# Reading a nanobody interface on a bacterial carbonic anhydrase

The target is a bacterial carbonic anhydrase, an enzyme that interconverts carbon dioxide and bicarbonate. The site is a mostly helical surface bordered by strands and loops.

Target sequence: MEKLYKGIHEFKESHFKKEEDFFKRLSEEQAPEVLFITCSDSRVDPNLVTQSKPGELFIVRNVGNIIPPYDSIKDKNNVAAAIEFAVLSLKIKDIIVCGHSNCGAMQAIFKDEKELNNMPHLRDWLKLALPVKKMIERYYPNAQGESRQRIVEEENILAQLQNIQTYPFVAQALEQGSLHLHGWYYDIGSGSMFAYNPEKDIFEEIRYGKNA

Starting nanobody sequence: DVQLVESGGGLVQPGGSLRLSCAASGFTFGFFIMGWFRQAPGKEREFIGAIRWVLGNKYYAVSEKGRFTISRDNSKNTLYLQMNSLRPEDTAVYYCAAIPRRRLGNYIPENVDYWGQGTLVTVSS

Backbone model:
């Protein structure tokens, strides 16, 4: 706790003071144009990896960057409420579903159910990714090792992009052209971000300036 | 299990319009390109058009451009085919199809993983 207390003090005494006018404007309103959905993994920091400032990204995080299908929601759901607010109230223009390398959740979906009995809520949450497991078993039966892990993580991003489209107000905004979806994959070890290219059905590294 | 169920077929006069539906259950559309094929009597199944479910790109056979429109409602897991200016040559059994994403650009019957049961469209005066 002491390290966090120090960090809070240092933020106020240096970073905040250097940008005081910015934070004063920020205190009156927010107008993010992006909903950023990613994993709770401590190695993924949306503002850091995009060099974004407070107020630019509306961020949702959970284990496995999972979006429940609209028809599967039978009670209160944090992800659904956040998507409603971002799309209908904040009028965001872009939704990013960002998965990442070395994802513990994507490893866990291949464990026997008994191995997760001590975490019944995590076990049940991860059942939302069973379609990804079935996809890998059907279409990538010979994949092994780290290349298999990346395929699982990437296919999960695409599965969640499908799931968010089951939300009627998302589907409507996409059809009207007022909203766009993006699938991103963050490779923690290289620092590279990859974006899904639907025309080629591949994740391609995001490069700035076209001279990379 | 995966099910694709077509509806909306029937008898229609030349120049008329008809809308077909395909209700899907038991799988996540995002792993597939969803499409429509048809089979006239004595002919092989022919591709009409397809849609990438995840991001909505549409592909049509050249001969059907302008008369037929593919659409989807992701909230209902339903694929549609709007057919306008129908001709007697459009008489066929119409099939909903799920094609694995790895077959992108190769829309032949042999590449379809799941078929619907089909719905008959008859265009006759």
């Amino acid at each position: 706790m002491e390290k966090l207390y120090k960090g809070i003090h240092e933020f106020k005494e240096s970073h905040f003071k250097k940008e005081e006018d910015f934070f004063k404007r920020l205190s009156e309103e927010q107008a993010p144009e992006v909903l950023f959905i990613t994993c709770s993994d401590s190695r993924v920091d949306p503002n850091l990896v995009t060099q974004s400032k407070p107020g630019e990204l509306f961020i949702v995080r959970n284990v496995g960057n999972i979006i429940p299908p609209y028809d599967s929601i039978k009670d209160k759901n944090n992800v659904a409420a956040a998507i409603e607010f971002a799309v209908l109230s904040l009028k965001i223009k872009d939704i990013i579903v960002c998965g990442h390398s070395n994802c513990g959740a994507m490893q866990a979906i291949f464990k026997d159910e008994k191995e997760l009995n001590n975490m019944p809520h995590l076990r049940d949450w991860l059942k939302l990714a069973l379609p990804v497991k079935k996809m890998i078993e059907r279409y990538y039966p010979n994949a092994q090792g780290e290349s298999r892990q990346r395929i699982v993580e990437e296919e999960n991003i695409l599965a969640q992009l499908q799931n968010i489209q089951t939300y009627p107000f998302v589907a409507q905004a996409l059809e009207q052209g007022s909203l766009h979806l993006h699938g991103w994959y963050y490779d923690i070890g290289s620092g590279s971000m990859f974006a899904y290219n639907p025309e080629k059905d591949i994740f391609e590294e995001i490069r700035y300036g076209k001279n990379a | 299990d995966v099910q694709l169920v077509e509806s909306g077929g029937g008898l229609v006069q030349p120049g008329g319009s008809l809308r077909l539906s395909c209700a899907a259950s038991g799988f996540t559309f995002g792993f597939f390109i969803m499409g429509w094929f048809r089979q006239a009597p004595g002919k092989e199944r022919e591709f009409i058009g397809a849609i990438r479910w995840v991001l909505g790109n549409k592909y049509y056979a050249v001969s059907e451009k302008g008369r037929f429109t593919i659409s989807r409602d992701n909230s209902k897991n339903t694929l549609y085919l709007q057919m306008n200016s129908l001709r007697p040559e459009d008489t066929a059994v119409y099939y909903c199809a799920a094609i694995p994403r790895r077959r992108l650009g190769n829309y032949i019957p042999e590449n379809v993983d799941y078929w619907g049961q089909g719905t008959l469209v008859t265009v006759s005066s």

At the outset, the binder's CDR1 loop lies against target M135 and Q162, its CDR2 reaches target Y196 and P198, and its CDR3 meets target Y139, E155 and D201. Each step edits the parent sequence, meaning the best design so far. All structures and binding changes come from a computer's assessment of predicted interfaces, not from measurement.

## 1. R52Y/R101A

What happens when R52Y/R101A replaces two binder arginines? The modelled interface deteriorates. In the parent sequence, R52 in CDR2 hydrogen-bonds to target Y196, while R101 in CDR3 forms salt bridges with target E155 and D201. Alanine cannot pair with those acids, which is a plausible cost. However, the variant cannot be placed reliably, and the effects of the two edits cannot be separated.

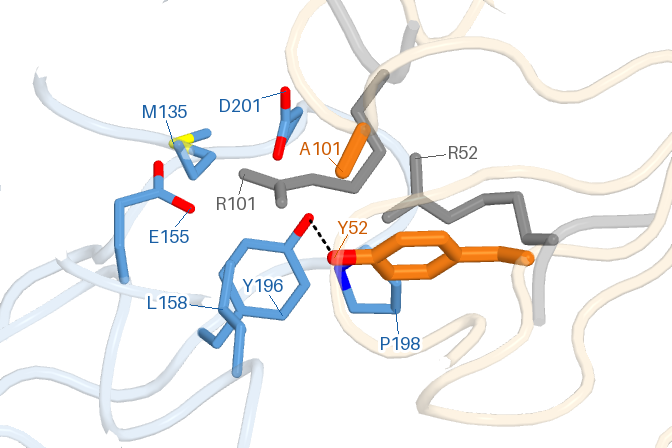
R52Y/R101A, with old side chains in gray, new ones in orange and target residues, including E155, Y196 and D201, in blue. Dashes in these pictures mark polar contacts in a single prediction; the description keeps to bonds found in a majority of the models.

## 2. L55V

Does shortening a CDR2 side chain with L55V matter? The modelled interface stays about the same, so the parent sequence stands. Leucine touches target Y196 and P198, whereas valine reaches only P198. A smaller hydrophobic group seems adequate here, though it offers no advantage.

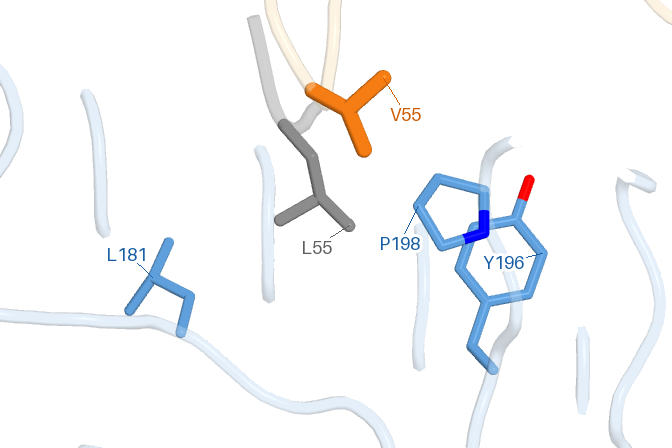
L55V beside target L181, Y196 and P198.

## 3. G30S

What does G30S do by adding a small side chain to CDR1? It improves the modelled interface greatly and joins the parent sequence. Glycine only grazes target Q162, but serine rests against target L158 and hydrogen-bonds to Q162 through its backbone.

Its neighbours shift too. Binder F31 trades target P131 and V132 for I136 and E155, binder F32 gains target M135, and binder T28 leaves target Q162. Serine is less flexible than glycine and may settle the whole loop into a better fit.

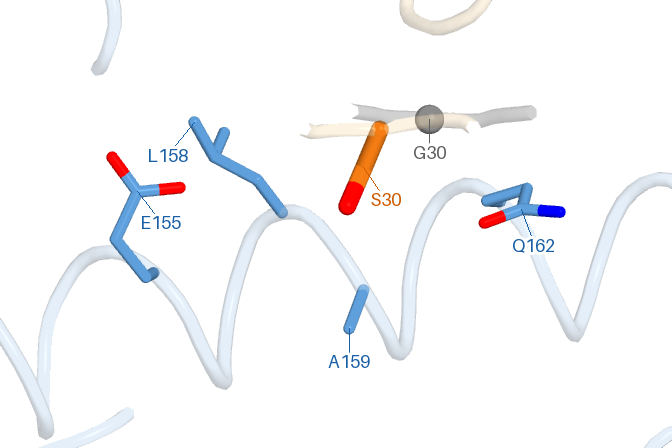
G30S among target E155, L158, A159 and Q162.

## 4. F29Y/P100G

How does F29Y/P100G fare, adding a hydroxyl in CDR1 and removing a ring in CDR3? The modelled interface deteriorates sharply. Binder F29 normally lies against target Q162 and makes a backbone hydrogen bond to it, while binder P100 rests on target Y139. The variant's placement is uncertain. Glycine may loosen CDR3, the hydroxyl may fit poorly, or both.

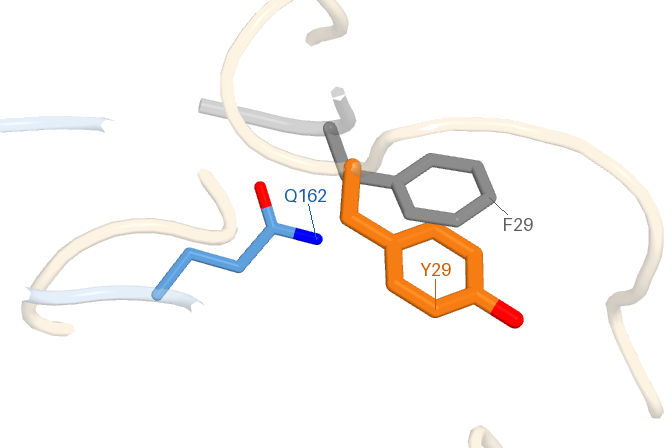
F29Y next to target Q162.

## 5. L55G/N57P

What if L55G/N57P brings glycine and proline into CDR2? A large deterioration of the modelled interface follows. In the parent sequence, L55 now touches target L181, Y196 and P198, and N57 hydrogen-bonds to target E199. No dependable structure emerges for the variant, so chemistry is our guide: glycine removes the hydrophobic side chain, while proline removes the amide and restricts the backbone. Either could be responsible.

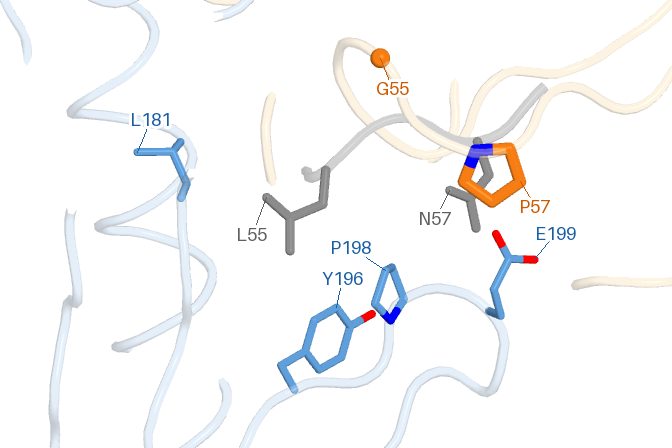
L55G/N57P laid onto the earlier design's pose, near target L181, Y196, P198 and E199.

## 6. F29K/F31L

Suppose F29K/F31L replaces two CDR1 rings: what follows? The modelled interface deteriorates severely, and the new contacts cannot be read with confidence. Binder F29 ordinarily meets target Q162, and binder F31 nestles against target M135, I136 and E155. Leucine may fill that space less well, or lysine's charge may disturb the loop.

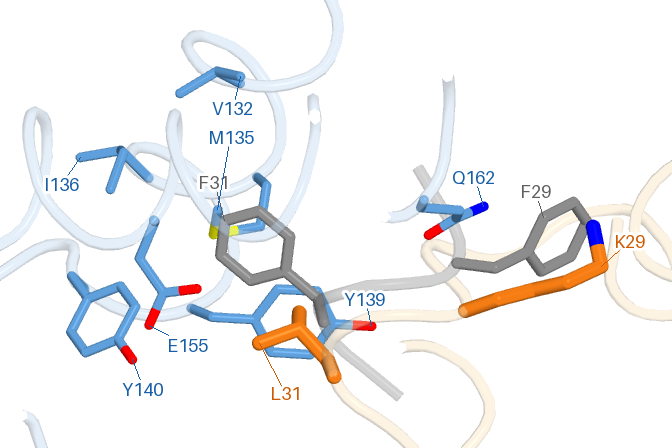
F29K/F31L with target M135, I136, E155 and Q162.

## 7. W53S

What comes of W53S, which swaps a bulky CDR2 residue for a small one? The modelled interface deteriorates. Tryptophan leans on target Q162, whereas serine makes a backbone hydrogen bond to it. Binder R52 also loses its packing against target P198, and framework R72 loses its hydrogen bond to target Q165. The large ring may therefore help position other binder residues.

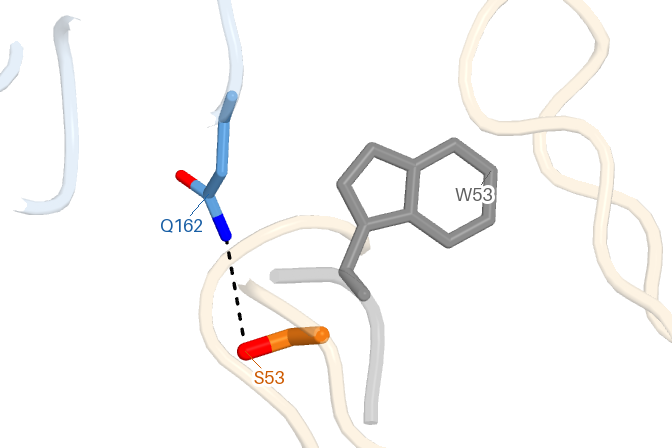
W53S alongside target Q162.

## 8. F32W

Does a larger CDR1 ring, through F32W, suit this surface? No, the modelled interface deteriorates markedly. Phenylalanine spans target M135 and Y139, but tryptophan keeps only Y139. Binder F31 also loses target I136, and binder D113 no longer lies closely against target Y139. The extra bulk probably disrupts a snug fit.

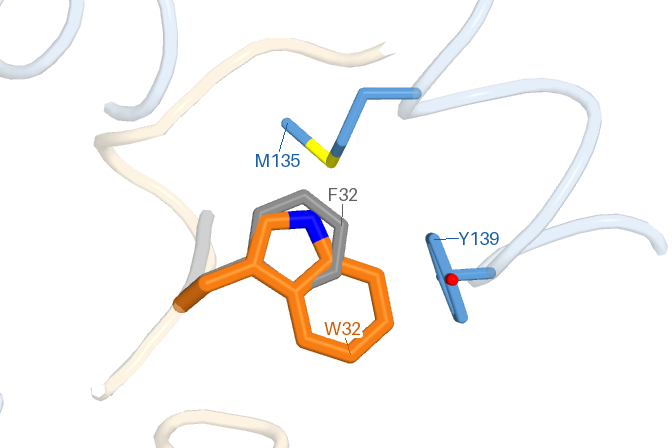
F32W near target M135 and Y139.

## 9. N57L/R101L

What is the effect of making two polar positions hydrophobic with N57L/R101L? The modelled interface deteriorates greatly. Leucine can reproduce neither the hydrogen bond from binder N57 to target E199 nor the salt bridges from binder R101 to target E155 and D201. Leaving those acids without partners is a likely cost, although the variant yields no trustworthy pose to check.

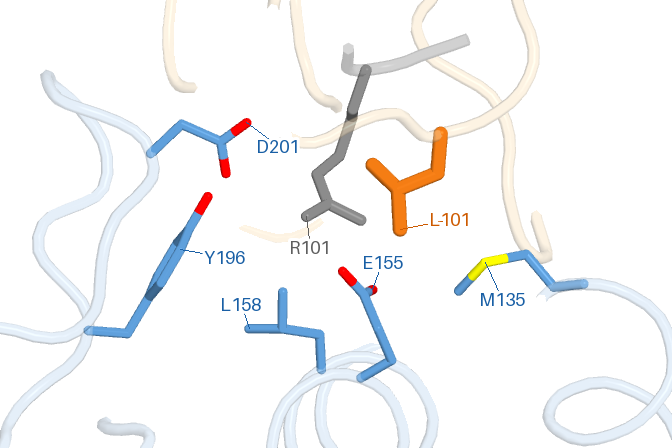
R101L amid target E155, L158, Y196 and D201.

## 10. F31V/W53S

How does the earlier serine edit behave in the pair F31V/W53S? The result is a steep deterioration of the modelled interface, with the binder's position unresolved. The edits remove the ring lying against target M135, I136 and E155 and the ring lying against target Q162. Because W53S alone costs less, F31V probably adds to the damage.

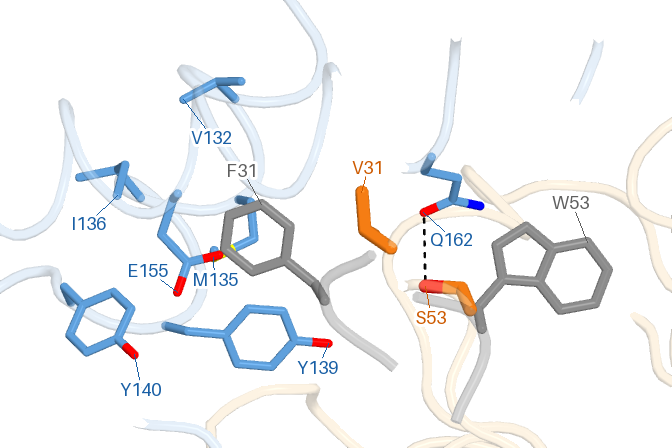
F31V/W53S with target M135, I136, E155 and Q162.

## 11. F31R/R52H

Where does F31R/R52H take us, adding an arginine to CDR1 and removing one from CDR2? The modelled interface deteriorates heavily. Binder R31 touches target M135 and Y139 but lacks phenylalanine's contacts with I136 and E155, and binder F32 loses target M135.

Binder H52 keeps the hydrogen bond to target Y196 but gives up arginine's salt bridge to target D201. A new backbone hydrogen bond from binder V54 to target Q165 does not compensate. Charge on a largely hydrophobic patch is a reasonable suspect, though this step does not isolate it.

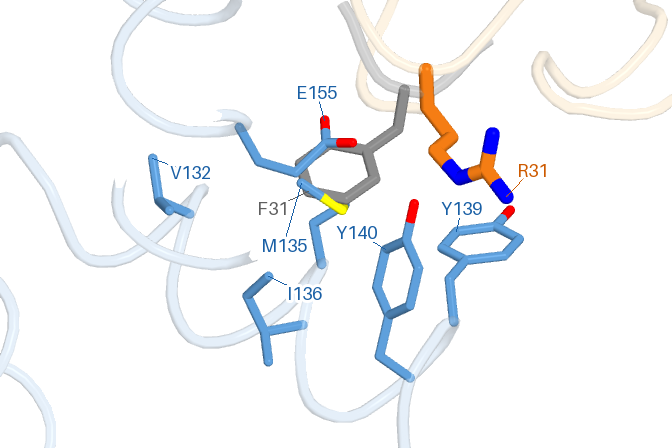
F31R beside target M135, I136, Y139 and E155.

## 12. R101N

Can a neutral polar residue stand in for arginine, as in R101N? Here the modelled interface deteriorates drastically. The parent sequence's R101 pairs with target E155 and D201, and asparagine is both shorter and uncharged. The variant has no reliable placement, but this single edit shows that the prediction depends on R101, probably for its charge and reach.

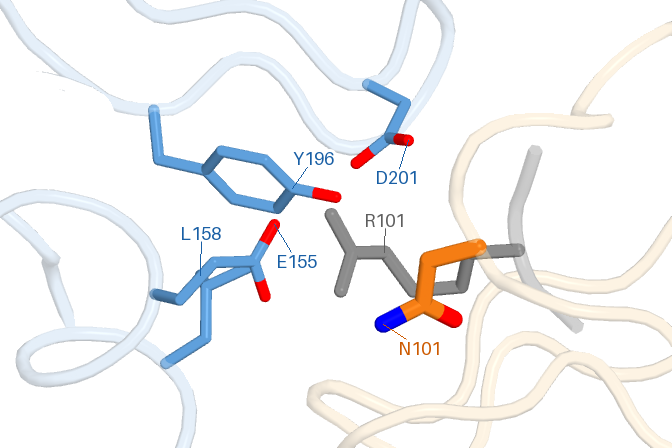
R101N near target E155, L158, Y196 and D201.

## 13. R52H/L55F

What about putting two rings into CDR2 with R52H/L55F? The modelled interface improves, and both edits enter the parent sequence. Histidine gives up arginine's bonds to target D201 and the P198 backbone, yet keeps the hydrogen bond to target Y196 and lies against Y196 and P198. Binder F55 touches those same residues and target L161.

Elsewhere, binder S30 settles against target Q162, binder N57 meets target P198, and binder V54 gains a backbone hydrogen bond to target Q165. The rings appear to suit this fairly nonpolar patch, although neither edit can take sole credit. Since H52 is acceptable here, suspicion in step 11 falls more on F31R.

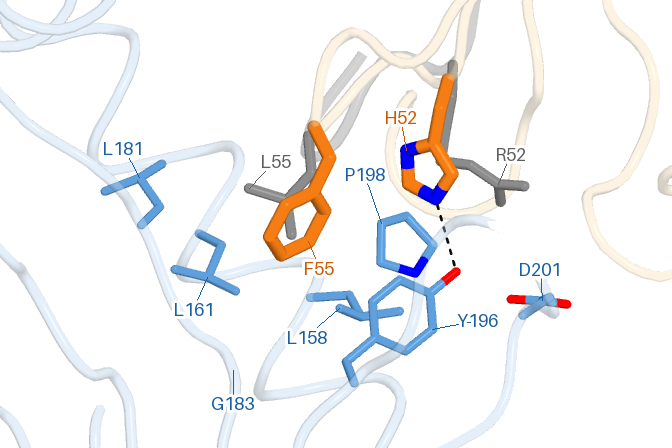
R52H/L55F among target L161, L181, Y196, P198 and D201.

## 14. F29L

What happens when F29L exchanges a CDR1 ring for a branched chain? The modelled interface improves, so the edit is carried forward. Both residues make a backbone hydrogen bond to target Q162, and the visible gain is next door, where binder T28 now touches target P131. Leucine may let the loop sit more comfortably, but its own contacts do not explain the result.

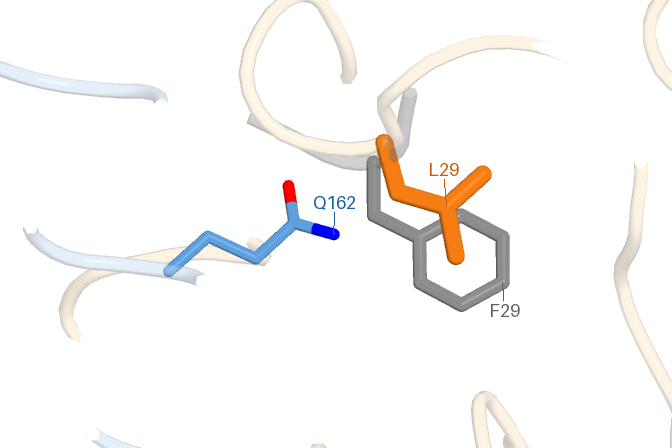
F29L next to target Q162.

## 15. S30P

Does stiffening CDR1 with S30P help? No, the modelled interface deteriorates, and serine stays. Proline touches target A159 and Q162 but loses serine's contact with target L158 and its backbone hydrogen bond to Q162. Binder L29 loses its own bond to Q162, while binder T28 and F32 part from target P131 and M135, respectively. The loop seems to need a shape that serine supports better than either glycine or proline.

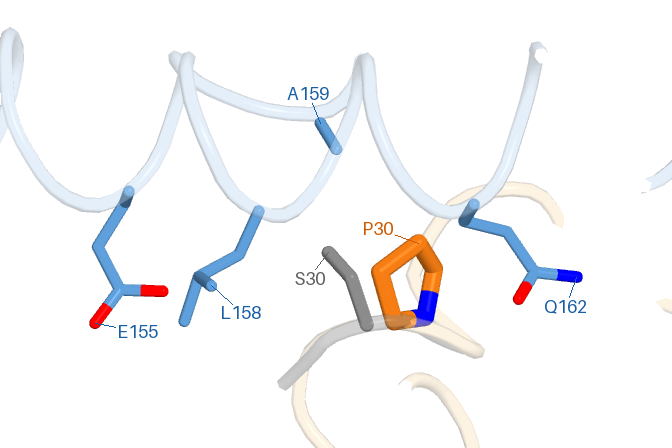
S30P among target E155, L158, A159 and Q162.

## What this target wants from a binder

The best design in the series carries F29L/G30S/R52H/L55F. Its modelled interface is confidently predicted and greatly improved over the start.

Final sequence: DVQLVESGGGLVQPGGSLRLSCAASGFTLSFFIMGWFRQAPGKEREFIGAIHWVFGNKYYAVSEKGRFTISRDNSKNTLYLQMNSLRPEDTAVYYCAAIPRRRLGNYIPENVDYWGQGTLVTVSS

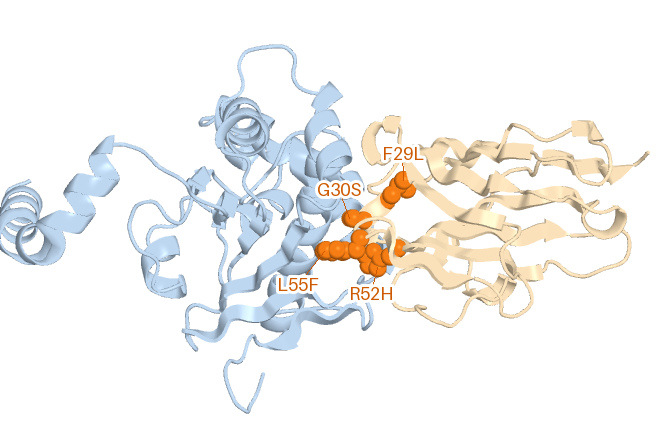
The final complex, with the target in pale blue, the binder in pale orange and side chains that differ from the start as orange spheres.

In CDR1, the predictions favor leucine at 29 and serine at 30, both with backbones bonded to target Q162. They favor phenylalanine at binder positions 31 and 32, covering the patch formed by target M135, I136 and Y139.

In CDR2, they favor histidine at 52 together with phenylalanine at 55, around target Y196 and P198, and a bulky W53 against target Q162. Binder N57 keeps a polar link to target E199, though it is never edited alone. In CDR3, they favor the long, positive R101 between target E155 and D201.

The predictions argue against neutralizing binder position 101, enlarging 32, shrinking 53 or placing proline at 30. Replacing binder F31, or introducing glycine at 55 or 100, also looks unfavorable, although that evidence comes only from paired edits.